User: The target is YqeC, a putative selenium-dependent hydroxylase accessory protein from Spirochaetales, and the binder is a nanobody.

Target sequence: MATLIESLQKHFSGNESCICITGSGGKTTALIQLSEAYAALQKRVLVSTTTKVRHPEDRDYHCDHYFWDEAVFSYPCKKGERVFYAKRGPIKAEAPPLEDLERLKEYYDVLILEADGARGRGLKLHSGKDPVVPSFTTATLAIASFSLFGQSLSEHCFGCESLDDRLIDEETYSLLLTHPEGMQKRMKGVCAILFNQAERTDRTKIENIRTQFPNLPLFFGSLEQNVLIERNII

Starting nanobody: QVQLVESGGALVQPGGSLRLSCAASGFASSLWTSRWYRQAPGKEREWVAGMGSSGELTSYEDSVKGRFTISRDDARNTVYLQMNSLKPEDTAVYYCNVFYISRYWGQGTQVTVSS

What is the site like?

Reply: It is modelled as a mostly helical surface. With each chain numbered sequentially, the target presents charged E6, K10 and E36, nonpolar I32, A40 and L41, and loop residues such as H62. Every structure and effect here is computed: a prediction decides each verdict, with no assay behind it.

User: Binder S54, in CDR2, hydrogen-bonds to target E6 through both backbone and side chain. Is S54I predicted to be deleterious to binding?

Reply: Yes, severely. The mutant cannot be placed on the target with confidence. Isoleucine removes the hydroxyl and puts a branched hydrocarbon beside a carboxylate, probably a poor match.

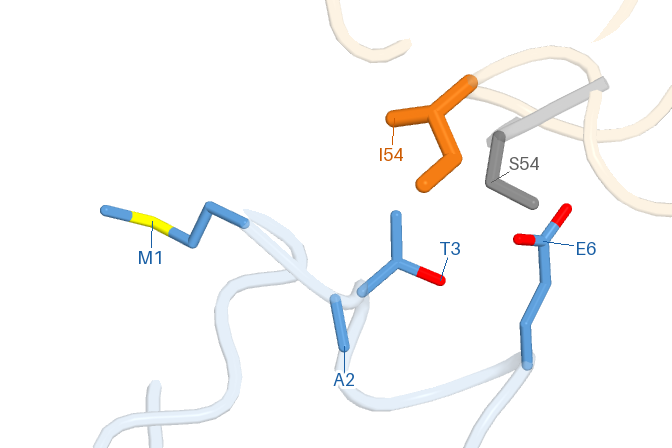
S54I near target T3 and E6, with the old side chain gray, the new one orange and target residues blue. The close-ups each come from a single predicted structure, whose polar contacts are dashed; only those that persist from model to model count as bonds in the text.

User: Binder E56, also in CDR2, forms a salt bridge with target K10 but lies near the like-charged E6. Is the E56S mutant going to bind worse?

Reply: No, about equally in the prediction, so the baseline stays. Serine hydrogen-bonds to target E6. That bond and the relief of repulsion may offset the lost salt bridge.

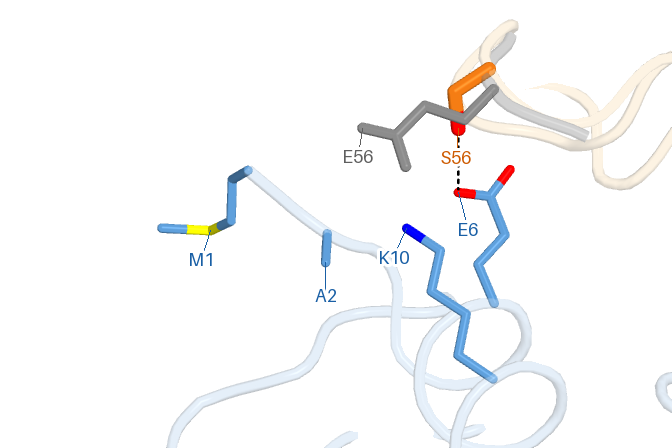
E56S beside target E6 and K10.

User: Binder L31, in CDR1, has no consistent contact with the target. Is L31S something I'd regret ordering?

Reply: Probably; predicted binding gets worse, and the placement becomes uncertain. The contacts do not explain this, though leucine may help shape the loop.

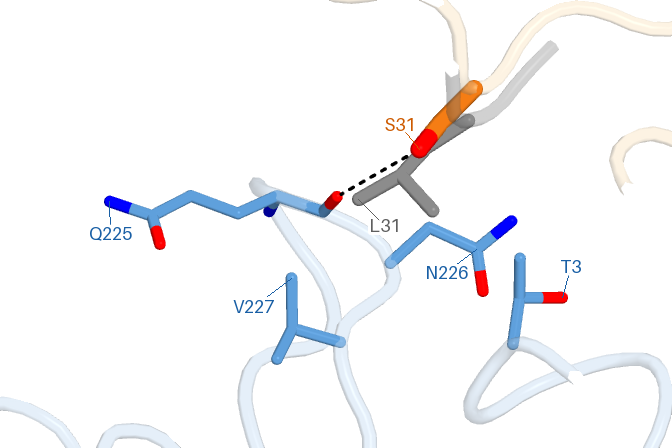
L31S with target T3, Q225 and N226.

User: Should L31A, which replaces the same leucine with a small nonpolar residue, go into the affinity-maturation round?

Reply: No; it is predicted to undermine binding, and no reliable complex emerges. Since serine and alanine both fall short, the loss of leucine's bulk is a likelier cause than polarity.

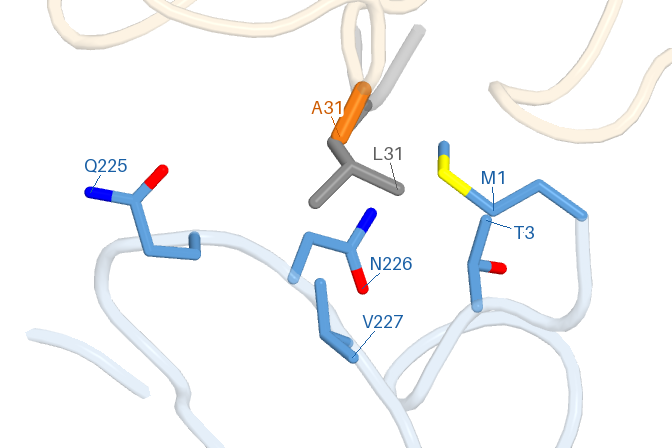
L31A with target T3, N226 and V227.

User: Binder A28, in CDR1, also lacks a steady partner on the target. Is A28P deleterious to binding?

Reply: No; it is predicted to be highly advantageous and joins the baseline. Proline makes no lasting contact either, but binder S59 gains a hydrogen bond to target Q42, and binder S102 settles against target H62. Proline restricts the backbone, so it may act indirectly by holding CDR1 in a useful shape.

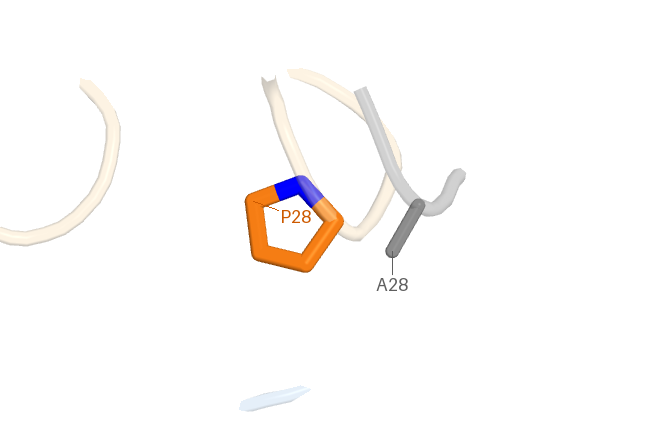
A28P, with no target residue close enough to draw.

User: In this baseline, binder W32 of CDR1 rests on target Q33 and hydrogen-bonds to the backbone of E224. Is the W32Q mutant going to bind worse?

Reply: Yes, far worse by prediction, with no dependable binding orientation. Glutamine can donate a hydrogen bond too, so the broad indole ring is probably what is missed, for packing or for loop support.

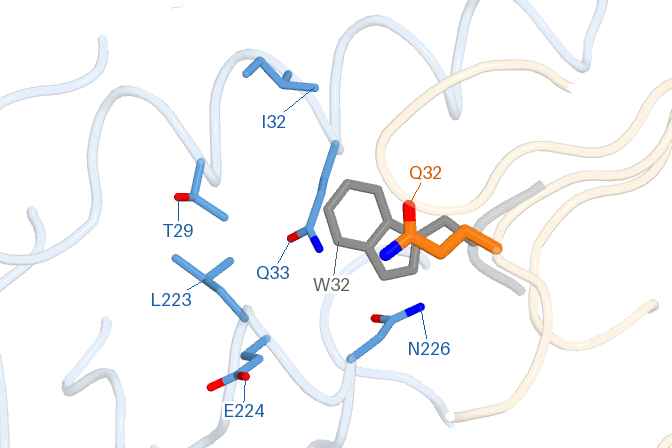
W32Q among target I32, Q33, L223 and E224.

User: Binder G52, in CDR2, only grazes target E6 and L41. Would I regret ordering G52T?

Reply: No, it improves predicted binding and is carried forward with A28P. Threonine hydrogen-bonds to target E6 and fits against E6, A37 and L41. Its hydroxyl and methyl seem to suit this partly polar, partly greasy gap. The gain comes despite binder S53 losing hydrogen bonds to target T3 and N226, and binder S59 losing its bond to Q42.

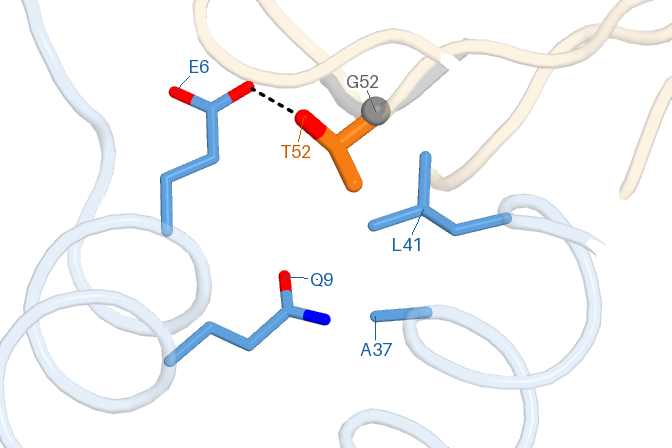
G52T beside target E6, Q9, A37 and L41.

User: Back at binder S54, the hydrogen-bonding partner of target E6, should S54Y go into the maturation round?

Reply: No; it is expected to undermine binding badly, and the complex is no longer well defined. Tyrosine has a hydroxyl, but much farther from the backbone. Together with S54I, this suggests the position needs a small polar side chain.

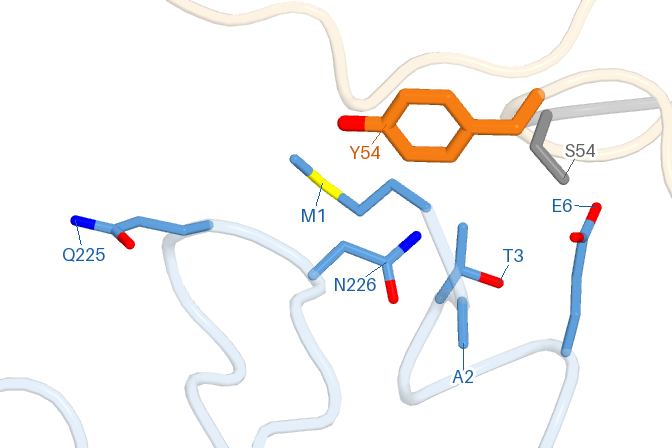
S54Y near target T3, E6 and N226.

User: Binder F99, in CDR3, lies against target I32, E36, H62 and R82. Is F99G deleterious?

Reply: Yes, strongly so in the prediction, which finds no convincing placement. Glycine removes the whole ring, probably leaving a cavity and loosening the backbone.

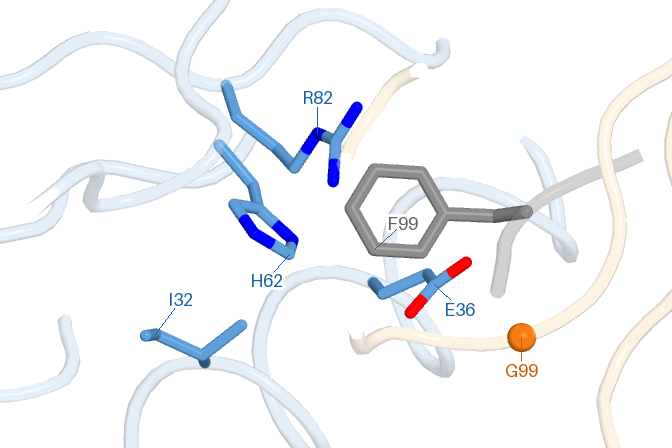
F99G among target I32, E36, H62 and R82.

User: Binder T52 hydrogen-bonds to target E6 and nestles against A37 and L41. Is the T52R mutant going to bind worse?

Reply: Yes, modelled binding is far worse, and the pose is too uncertain to read contacts from. Arginine could in principle pair with target E6, but it is probably too long for the space.

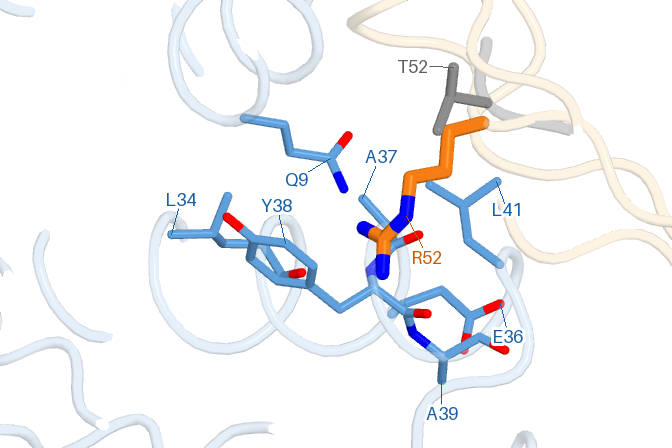
T52R laid onto the earlier design's pose, near target Q9, E36, A37 and L41.

User: Binder R103, in CDR3, forms a salt bridge with target E36 while sitting near the positive R82. Is R103Y an order I'd regret?

Reply: Probably; computed binding gets worse. Tyrosine hydrogen-bonds to target E36 and R82 and leans on E36. Elsewhere, binder R35 loses contact with target A39 and G80, and framework E44 loses its salt bridge to target K78. Accommodating the ring may shift the binder at a cost greater than the local gain.

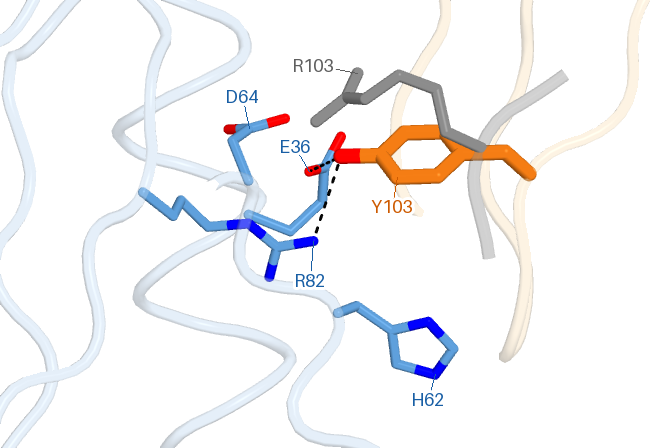
R103Y with target E36, H62, D64 and R82.

User: Binder S53, in CDR2, now holds target E6 only through a backbone hydrogen bond. Should S53Y go into the maturation round?

Reply: Yes; it is predicted to boost binding and enters the baseline. Tyrosine keeps that bond, lies against target I5, Q33 and A37, and hydrogen-bonds to the Q33 backbone. It probably covers surface that serine cannot reach. Among other shifts, binder L31 now touches target N226 and framework W47 hydrogen-bonds to target Q42, while binder W32 and R35 lose some packing.

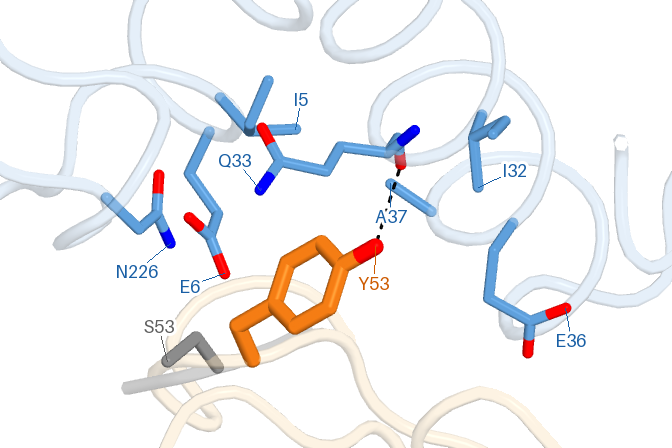
S53Y among target I5, E6, Q33 and A37.

User: Binder F99 now rests on just target E36. Is F99Y deleterious to binding?

Reply: No, it is predicted to be neutral, and phenylalanine stays. Tyrosine contacts target E36 and R82 and hydrogen-bonds to R82, while binder R35 loses its bond to target G80 and binder R103 its salt bridge to E36. These changes may cancel. Set beside F99G, this suggests the ring matters more than the hydroxyl.

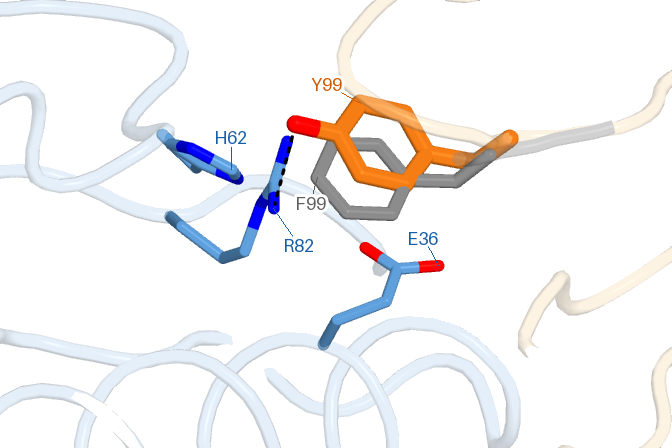
F99Y beside target E36, H62 and R82.

User: Binder T52 still bonds to target E6 and touches A37 and L41. Will the T52L mutant bind worse?

Reply: Yes, far worse, according to the prediction. Leucine presses against target E6, A40 and L41 but cannot make threonine's hydrogen bond. The salt bridge from binder E56 to target K10 also goes, as does the packing of binder Y53 against target Q33. Like arginine, leucine may be too large here.

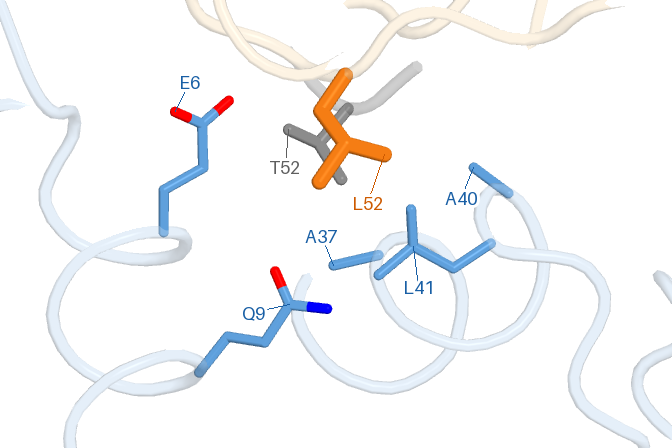
T52L with target E6, A37, A40 and L41.

User: Binder R35, in CDR1, makes a salt bridge with target E36 and a hydrogen bond to the G80 backbone. Would I regret ordering R35P?

Reply: Probably; predicted binding gets much worse, with no trustworthy arrangement of the two chains. Proline can make neither interaction and may also distort the nanobody's backbone. This mutant cannot separate those causes.

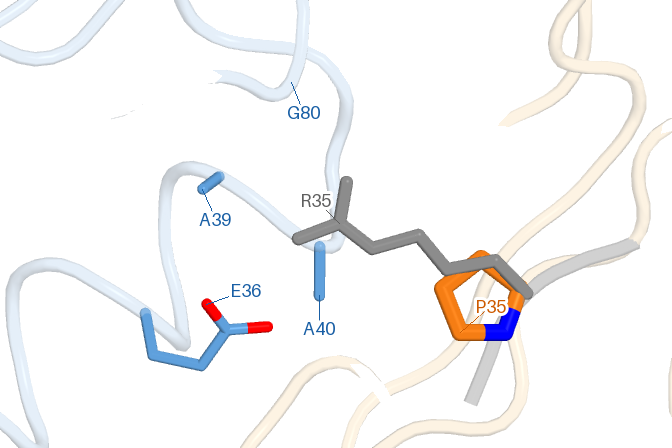
R35P laid onto the earlier design's pose, near target E36, A39, A40 and G80.

User: Binder E56 lies along target K10 and forms a salt bridge with it. Should E56N go into the maturation round?

Reply: No; it is predicted to undermine binding severely. Asparagine trades target K10 for a hydrogen bond to E6. Serine makes a similar trade harmlessly in the starting design, so these contacts alone do not explain the drop. The salt bridge may matter more in the altered CDR2, or asparagine may fit less well.

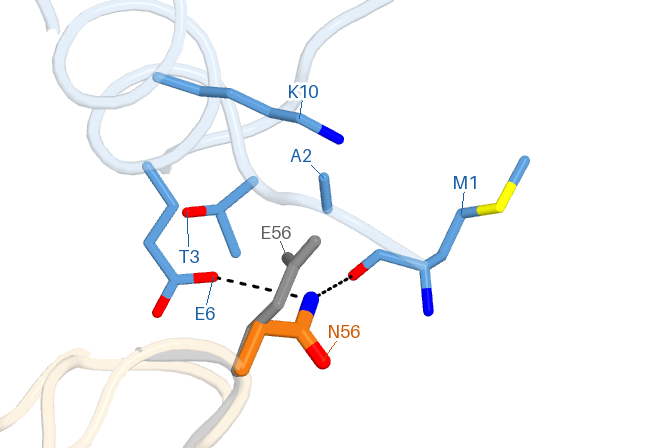
E56N near target T3, E6 and K10.

User: Binder R103 now has salt bridges to target E36 and D64, and remains near R82. Is R103N deleterious?

Reply: No, its predicted effect is neutral, so arginine stays. Asparagine merely brushes target D64 and R82. Target E36 loses its contacts with binder T33 and R35 but gains a hydrogen bond from Y53. That rearrangement and reduced repulsion from target R82 may compensate. It also suggests that R103Y suffers from its shape more than from lost charge.

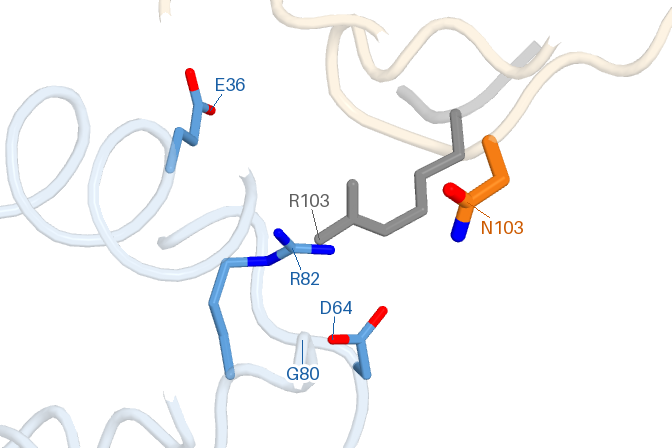
R103N with target E36, D64, G80 and R82.

User: Which design comes out best overall?

Reply: The one carrying A28P, G52T and S53Y. It is predicted to bind far better than the start, with a confidently modelled interface.

Its sequence: QVQLVESGGALVQPGGSLRLSCAASGFPSSLWTSRWYRQAPGKEREWVAGMTYSGELTSYEDSVKGRFTISRDDARNTVYLQMNSLKPEDTAVYYCNVFYISRYWGQGTQVTVSS

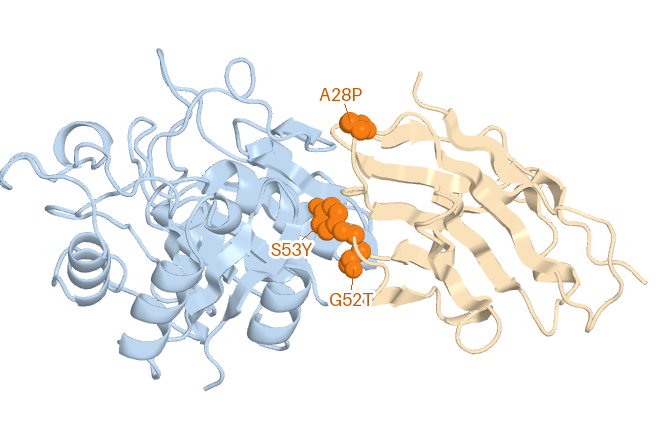
The whole final complex, with the target pale blue, the binder pale orange and side chains that differ from the start as orange spheres.

User: What does this target want from a binder?

Reply: The predictions favor a CDR2 fitted closely around target E6 and the nonpolar patch of I5, A37 and L41. On the binder, that means small hydroxyl-bearing residues at T52 and S54, a far-reaching aromatic at Y53 and, in this setting, an acidic E56 facing target K10. Binder L57, S59 and W47 extend the interface over target L41 and Q42, though no mutation tests them.

Around target E36, where binder T33 also hydrogen-bonds, the predictions favor keeping binder R35 and an aromatic ring at 99, either phenylalanine or tyrosine. Position 103 accepts arginine or asparagine. In CDR1 they favor proline at 28 and bulky L31 and W32, although these make little or no direct contact in the final model.

They argue against large side chains at binder positions 52 and 54, shrinking 31, 32 or 99, proline at 35, asparagine at 56 and tyrosine at 103, where new local contacts come with losses elsewhere in the interface.